# Side-chain requirements of a minibinder against a cyanobacterial ATPase

The target was an ATPase from Cyanophyceae, possibly represented here by a single domain. Its binding site comprised helices and adjoining loops, with aromatic and aliphatic side chains interspersed with polar and charged groups.

Target sequence: MSEDAAEILSNKGLKDEEKWGELIRLYGGNPSWLNILATTIEDLFNGSVDRFLSYPSLCLGDLDPILQEYYQRLSASEKIVIQWLANQEAADIFQKPVGAIRESPLRDADFLTAIQSLRKRGLIEKVCDDRGELLLAVPALFKEYVKHQ

The starting design was a 68-residue minibinder that met the target through two helices.

Starting sequence: SESEEEKERKKEELMKALLELYKKFRKMREEIRRSGGGNEEELEELLRAFMIQFQAIFIQFRRLFQSQ

Modelled complex:
Amino acid sequence: MSEDAAEILSNKGLKDEEKWGELIRLYGGNPSWLNILATTIEDLFNGSVDRFLSYPSLCLGDLDPILQEYYQRLSASEKIVIQWLANQEAADIFQKPVGAIRESPLRDADFLTAIQSLRKRGLIEKVCDDRGELLLAVPALFKEYVKHQ
Amino acid sequence: SESEEEKERKKEELMKALLELYKKFRKMREEIRRSGGGNEEELEELLRAFMIQFQAIFIQFRRLFQSQ
């Protein structure tokens, strides 16, 4: 099994062979999963297993410190926007919030800048409703964290 | 209390979610590069966001081995 897993990593040409044992130990229990992950590391992490493993990962039961750090790096405008989005299933950004919880209305330019920044960082995403309109939503794990702030 | 068939279906869904997450972030990286950005700080923040969402998917995937 570990030889099959190492072959998957080798076939993708991943770097940092001395770190492969750790990668396989953490994520290697399913060959199909590991294949997708290896492709991701090859493309997004330039093949560096060491870089992939350097992110706070996993321990696995407690993401709150990681999410807290990421949330604290948001600007004041970004926090207002993402809190508004997190309290909805999805939102049409052209219906700017009125009376939103714990915040004043932003200027239109600050609102749009925050939306663009949050989308670029992958913290909000487009979804479609039944009519094909594009709405925005916060991904589920981060949504729950944001709601408690 | 989940059947083995339900667990396998959920595993397939989570693997698909990982693939879609990868495709989403690949596209976002290309958008950053096209806009004349792509400095190391923007790309580093992209990877941090990927890792958070990856962990959310992986935690669900791993829990399928701990159904008791």

All structures were predicted, and every binding outcome was inferred from them rather than measured. At each step, a script introduced mutations into the incumbent, the best binder up to that point, and the variant was compared with it.

## 1. Glutamine 66 to asparagine

The first mutation shortened Gln66, which lay near the end of the binder's second helix and had no persistent contact with the target. Computed binding stayed about level, and the starting design remained the incumbent. Asn66 likewise found no partner, which probably explained the tolerance, although binder Met15 now reached target Ile36.

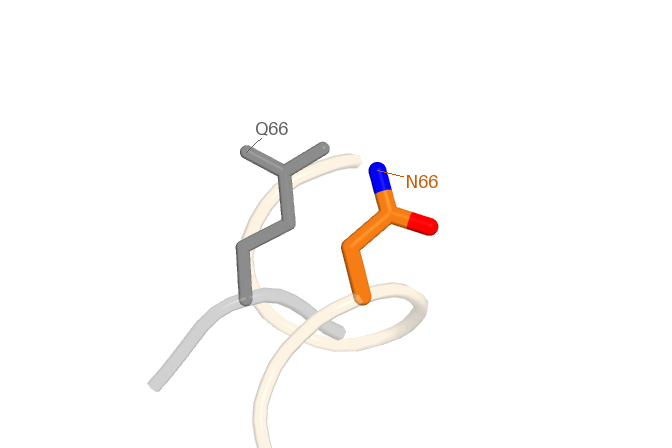
Glutamine 66 (gray) to asparagine (orange), with the old binder overlaid on the new pose; target residues, otherwise blue, were too distant to draw. Only one of the repeated predictions is pictured each time, with dashes for its possible hydrogen bonds; the discussion ignores those that don't recur across predictions.

## 2. Serine 67 to histidine

The neighboring Ser67, also without a regular target partner, became histidine. This made little difference to computed binding and was not retained. The larger ring formed no lasting contact, and a new salt bridge between binder Arg26 and target Asp43 brought no evident benefit.

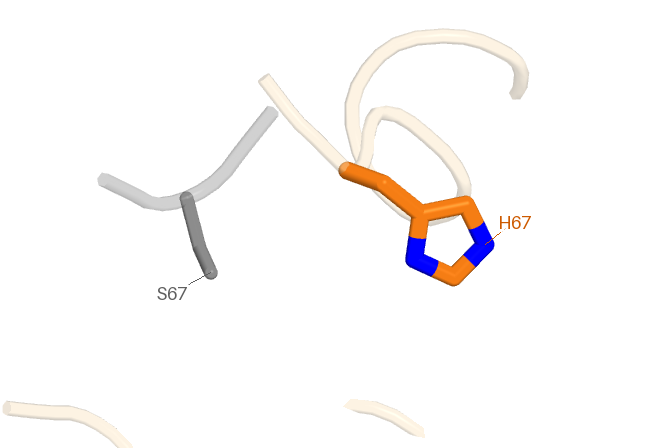
Serine 67 to histidine, with the old binder overlaid on the new pose and no target residue near enough to draw.

## 3. Methionine 15 to glutamate and phenylalanine 61 to tyrosine

Met15, in the binder's first helix, had rested against target Ser32 and Trp33, while Phe61, in the second, lay against target Asn30 and Trp33. With both replaced, computed binding went up, and the double mutant became the incumbent.

Glu15 formed a hydrogen bond with target Ser32, and Tyr61 with target Asn30, each preserving the packing on Trp33. Binder Gln55 also gained a hydrogen bond to the backbone of target Pro56, and binder Ile59 met target Leu58. Adding polar partners while keeping the tryptophan covered plausibly helped, but neither mutation could be credited alone.

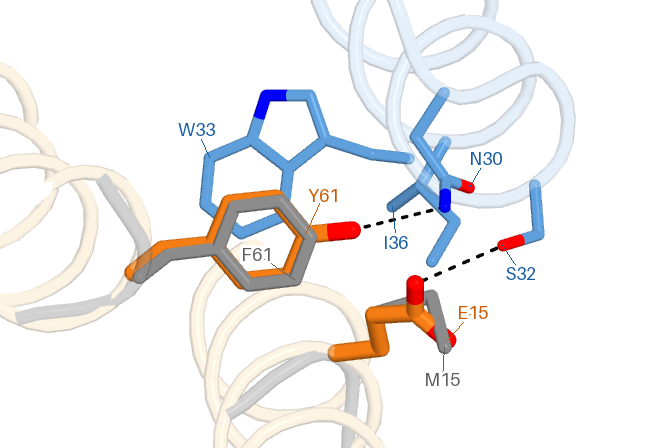
Methionine 15 to glutamate and phenylalanine 61 to tyrosine, with target Asn30, Ser32, Trp33 and Ile36.

## 4. Arginine 48 to aspartate and tyrosine 61 to phenylalanine

In the second helix, Arg48 had packed against target Tyr55 and paired with target Glu69, though it lay near the like charge of target Arg73. Its mutation accompanied the reversion of Tyr61, the partner of target Asn30 and Trp33. Computed binding went down sharply, so the incumbent stood.

Asp48 only grazed Tyr55 and could not form the salt bridge, while Phe61 kept its packing without the hydrogen bond. Either loss might have contributed.

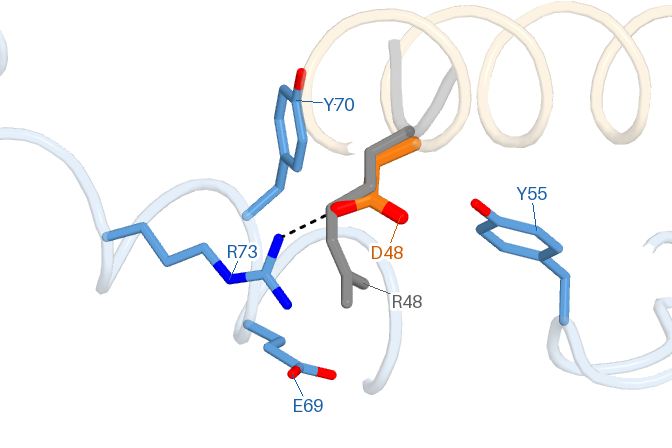
Arginine 48 to aspartate, with target Tyr55, Glu69, Tyr70 and Arg73.

## 5. Glutamate 42 to tyrosine and methionine 51 to leucine

Both mutations fell in the second helix, where Glu42 had scarcely reached target Lys120 and Met51 had sat among target Phe45, Phe52 and Tyr55. The pair sent computed binding far down and was discarded.

Tyr42 lay against Lys120, and Leu51 kept the same aromatic neighbors. Elsewhere, the binder lost its recently acquired contacts with target Ser32, Pro56 and Leu58. Branched leucine may have fitted less well than flexible methionine, or the new tyrosine may have shifted the binder.

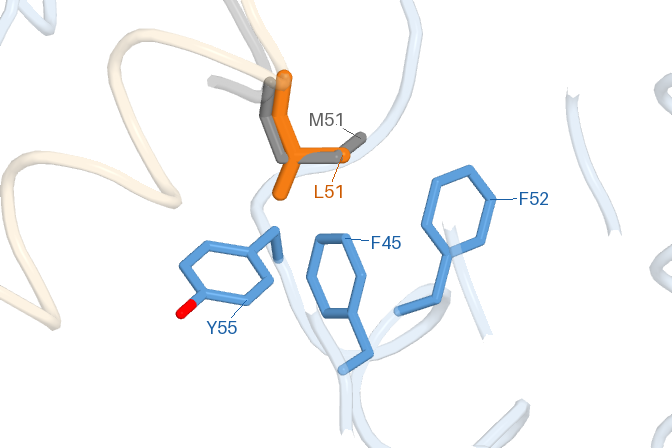
Methionine 51 to leucine, among target Phe45, Phe52 and Tyr55.

## 6. Leucine 18 to isoleucine and glutamate 44 to aspartate

Leu18 of the first helix had contacted target Trp33 and Ile36. Glu44 of the second had formed a salt bridge with target Arg51, besides packing and hydrogen bonding with target Tyr55. Computed binding went down markedly, and neither mutation was kept.

Ile18 retained its neighbors and Asp44 still engaged Tyr55, but the Arg51 bridge disappeared, as did the bond from binder Glu15 to target Ser32. Aspartate was perhaps too short, although isoleucine's lower helix propensity could also have mattered.

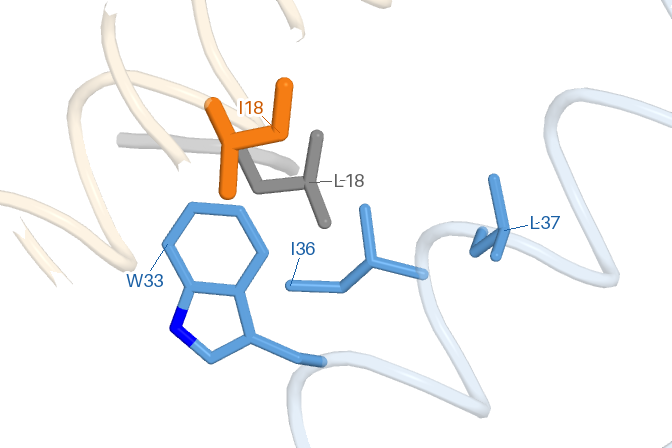
Leucine 18 to isoleucine, beside target Trp33, Ile36 and Leu37.

## 7. Leucine 18 to methionine and glutamate 45 to methionine

This step again altered Leu18, beside target Trp33 and Ile36, together with second-helix Glu45, which had formed salt bridges with target Arg73 and Arg121. Computed binding held roughly steady, leaving the incumbent in place.

Met18 preserved the packing and extended to target Thr40, whereas Met45 merely brushed Arg121. Either those salt bridges contributed little, as is common for exposed ion pairs, or the added packing offset their loss.

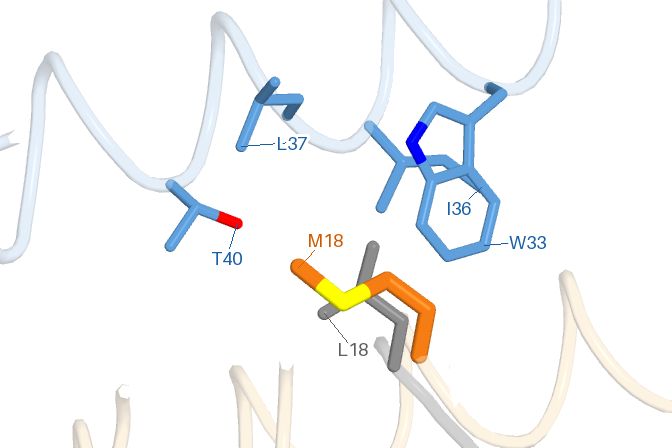
Leucine 18 to methionine, with target Trp33, Ile36, Leu37 and Thr40.

## 8. Tyrosine 22 to arginine and arginine 48 to glutamine

Tyr22, in the first helix, had spanned target Thr39, Thr40, Asp43 and Leu44, with a hydrogen bond to Asp43. It was mutated alongside Arg48, the partner of target Tyr55 and Glu69. The variant was rejected because computed binding went down steeply.

Arg22 touched only Thr40 and Leu44, making no salt bridge with Asp43, although binder Arg26 did. Gln48 lost the Glu69 pairing and most of its contact with Tyr55. Both sites thus appeared less well engaged, and their effects could not be separated.

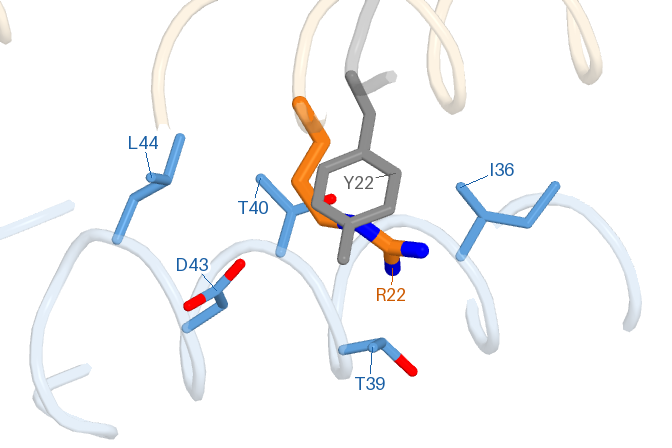
Tyrosine 22 to arginine, with target Ile36, Thr39, Thr40, Asp43 and Leu44.

## 9. Tyrosine 22 to leucine and alanine 49 to threonine

Tyr22, on that same patch around target Asp43, was next changed with second-helix Ala49, which had only skimmed target Tyr70 and Arg121. Computed binding went down, and the incumbent was retained.

Leu22 covered target Thr39, Thr40 and Leu44 but lacked a hydroxyl for Asp43. Thr49 bonded to the backbone of target Arg121 and packed against it, Gly122 and Leu123. These additions may have cushioned the loss of tyrosine, though their value was not tested separately.

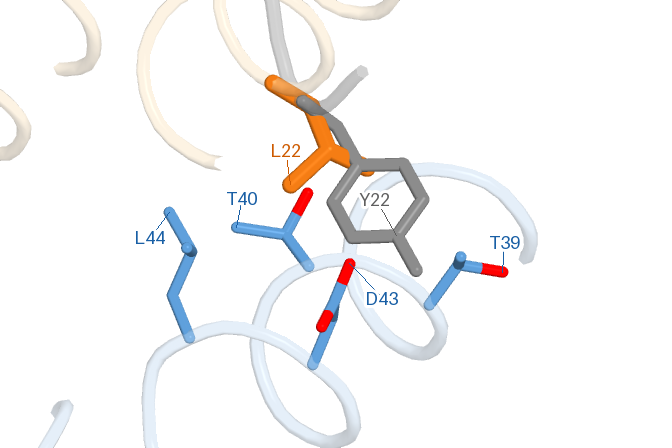
Tyrosine 22 to leucine, facing target Thr39, Thr40, Asp43 and Leu44.

## 10. Phenylalanine 58 to alanine

Phe58, in the second helix, had set its ring against target Tyr27 and Trp33. When it was cut back to a methyl group, computed binding went up, and Ala58 joined Glu15 and Tyr61 in the new incumbent.

Alanine still touched Tyr27, and binder Tyr61 and Phe65 now both reached target Gly29. The bulky ring had possibly held this end of the helix away from the target loop, whose glycine allowed a close approach.

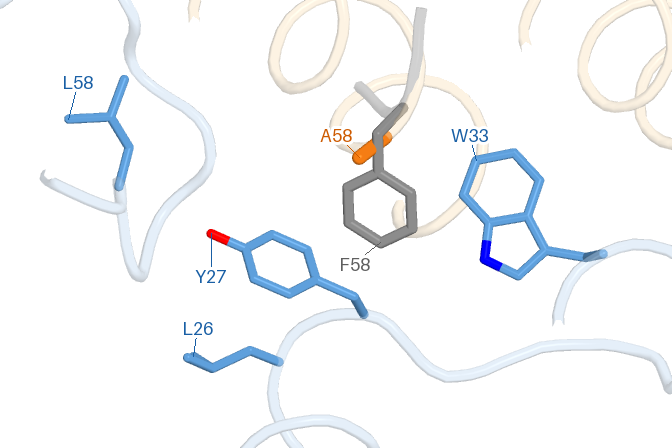
Phenylalanine 58 to alanine, with target Leu26, Tyr27, Trp33 and Leu58.

## 11. Tyrosine 22 to isoleucine

Here the only residue mutated was Tyr22, still bonded to target Asp43 and lying across target Thr39, Thr40 and Leu44. Computed binding went down by a wide margin, and the tyrosine stayed.

Ile22 reached only Thr40, while binder Glu15 and Ile57 lost their packing on target Trp33. This single mutation established the sensitivity of position 22. Like arginine and leucine, isoleucine apparently could not supply both a broad packing surface and a well-placed hydrogen bond donor.

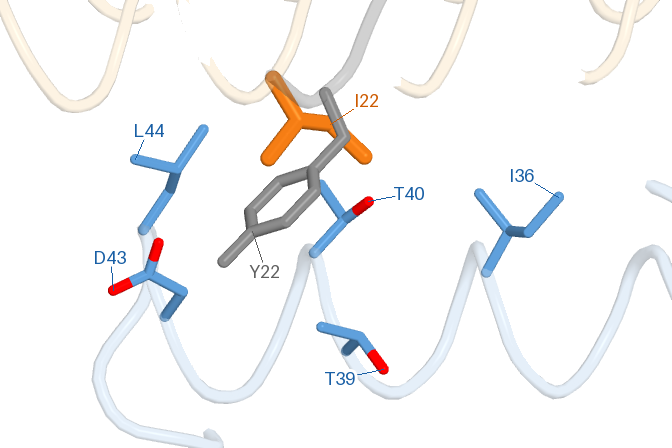
Tyrosine 22 to isoleucine, with target Ile36, Thr39, Thr40, Asp43 and Leu44.

## 12. Arginine 62 to methionine and phenylalanine 65 to glutamate

Toward the end of the second helix, Arg62 had made glancing contact with target Leu26 and Cys59, and Phe65 had rested on target Gly29. Replacing both left computed binding essentially unchanged, and the pair was not adopted. Met62 settled against target Tyr27 and Gly28, while Glu65 maintained the Gly29 contact, which evidently did not require a ring.

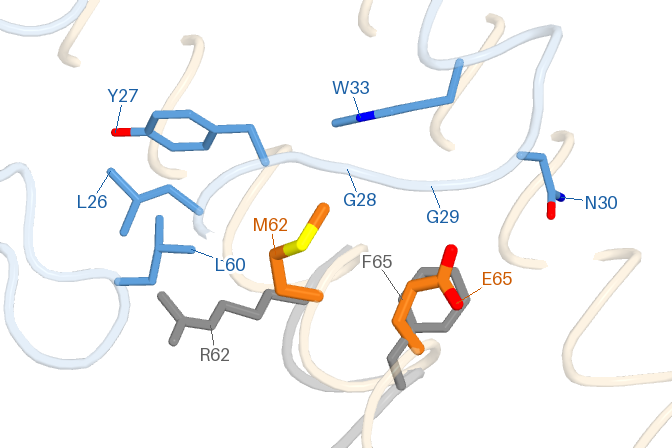
Arginine 62 to methionine and phenylalanine 65 to glutamate, with target residues including Tyr27, Gly28 and Gly29.

## 13. Arginine 62 to methionine

Arg62, at the margin of target Leu26 and Cys59, was then mutated with binder Phe65 left intact. Computed binding went far down, and the incumbent was kept.

Met62 now packed against target Tyr27, Trp33 and Leu60. Binder Tyr61 lost contact with target Gly29 and exchanged its bond to the backbone of target Asn30 for one to the side chain. Methionine may therefore have disturbed the fit at this loop. Glu65 had apparently compensated in the preceding step, but the contacts did not reveal how.

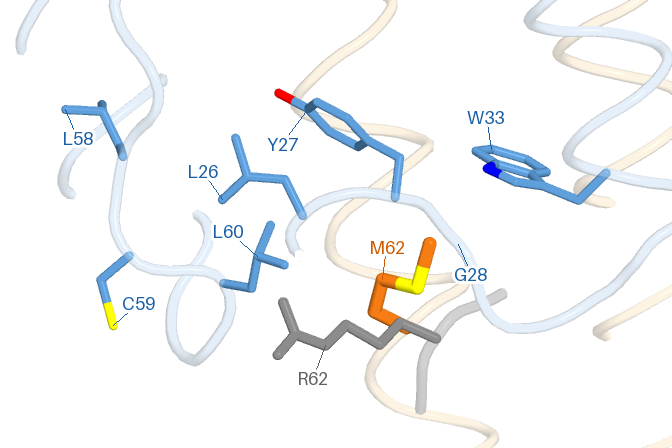
Arginine 62 to methionine, with target residues including Tyr27, Trp33, Cys59 and Leu60.

## 14. Tyrosine 22 to isoleucine and serine 67 to histidine

This combination replaced Tyr22, on the patch around target Asp43, and Ser67, which had no stable partner. Once more computed binding went down heavily, and the variant was set aside.

Ile22 again touched only target Thr40, and His67 remained unengaged. Given how each mutation had behaved alone, removal of the tyrosine was the likely cause.

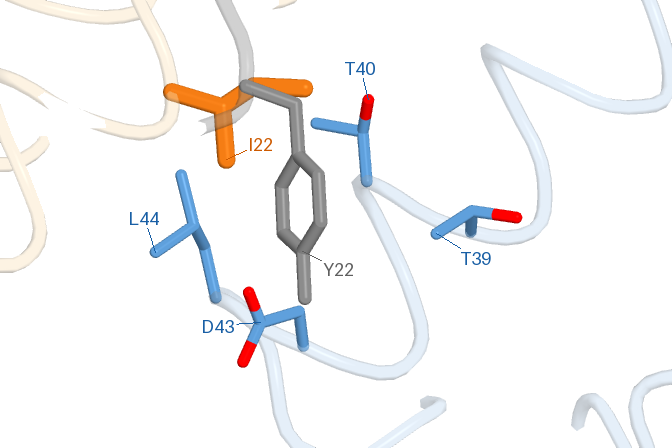
Tyrosine 22 to isoleucine, opposite target Thr39, Thr40, Asp43 and Leu44.

## 15. Glutamine 66 to asparagine

Gln66, still without a consistent target contact, was shortened again, now in the current incumbent. Computed binding hardly moved, and glutamine was retained. Asn66 made no lasting contact either, consistent with a position outside the interface.

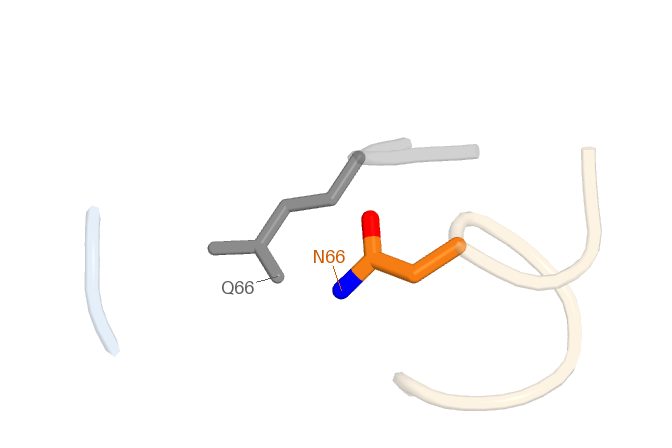
Glutamine 66 to asparagine, with no target residue close enough to draw.

## 16. Leucine 47 to methionine and phenylalanine 54 to tyrosine

Along the second helix, Leu47 had lain against target Leu44 and Phe45, and Phe54 against target Tyr27, Leu37 and Phe52. Together the mutations drove computed binding down substantially, so neither was carried forward.

Met47 traded target Leu44 for Tyr55. Tyr54 kept its neighbors and added packing and a hydrogen bond with target Trp33, but binder Glu15 and Gln55 lost their bonds to target Ser32 and Tyr27, respectively. Accommodating a hydroxyl in this largely nonpolar pocket may have displaced other contacts, although Met47 could also have been responsible.

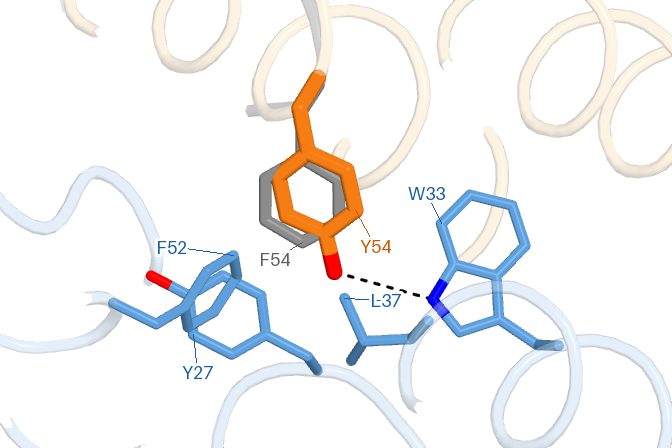
Phenylalanine 54 to tyrosine, among target Tyr27, Trp33, Leu37 and Phe52.

## 17. Glutamine 55 to asparagine

Gln55, in the second helix, had formed hydrogen bonds with target Tyr27 and the backbone of target Pro56. With the shorter amide, computed binding was much the same, and the incumbent stood. Asn55 kept the Tyr27 bond and packed against target Ser57, suggesting that the backbone bond was replaceable.

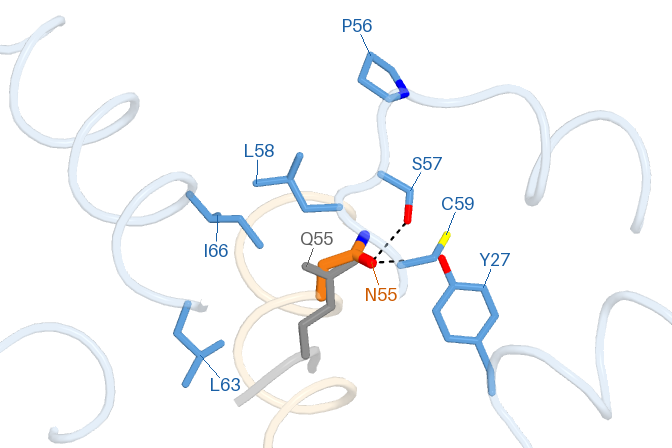
Glutamine 55 to asparagine, with target residues including Tyr27, Pro56 and Ser57.

## The resulting design and the target's preferences

The best design was that of step 10, combining methionine 15 to glutamate, phenylalanine 58 to alanine and phenylalanine 61 to tyrosine. Its computed binding had gone far up from the start, and its interface was predicted with confidence.

Final sequence: SESEEEKERKKEELEKALLELYKKFRKMREEIRRSGGGNEEELEELLRAFMIQFQAIAIQYRRLFQSQ

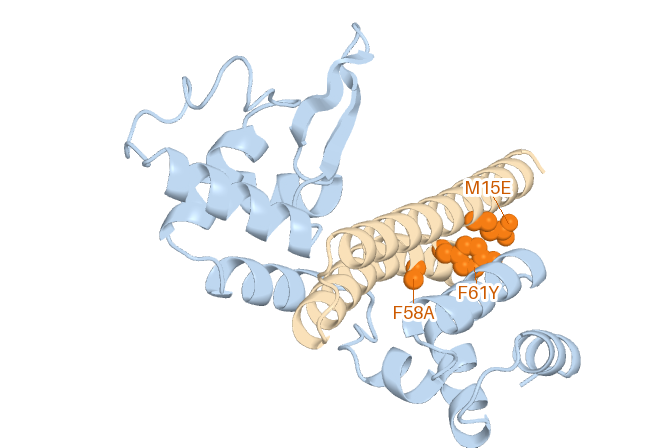
The final complex, with the target pale blue, the binder pale orange and side chains that differed from the start as orange spheres.

The predictions favored a nonpolar center, with binder Leu18 and Leu19 on target Ile36, and binder Leu47, Phe50, Met51 and Phe54 over the surface around target Leu44, Phe45 and Phe52. The clearest preference was for tyrosine at binder position 22, providing both ring packing and a bond to target Asp43. Near target Trp33 and the preceding loop, the models preferred a small residue at binder position 58 and the hydrogen-bonding pair Glu15 and Tyr61. Binder Arg29 and Glu44 complemented target Asp43 and Arg51, although Arg29 was never varied. Either amide served at binder position 55, and the mutations tried at 66 and 67 mattered little.

The predictions argued directly against replacing binder Tyr22 or introducing Met62 alone. On evidence from paired mutations only, they also discouraged shortening Glu44, replacing Arg48, and seemingly conservative exchanges to Ile18, Met47, Leu51 or Tyr54. Overall, they favored preserving the shape of the central packing, matching the polar groups around it and avoiding excess bulk at position 58.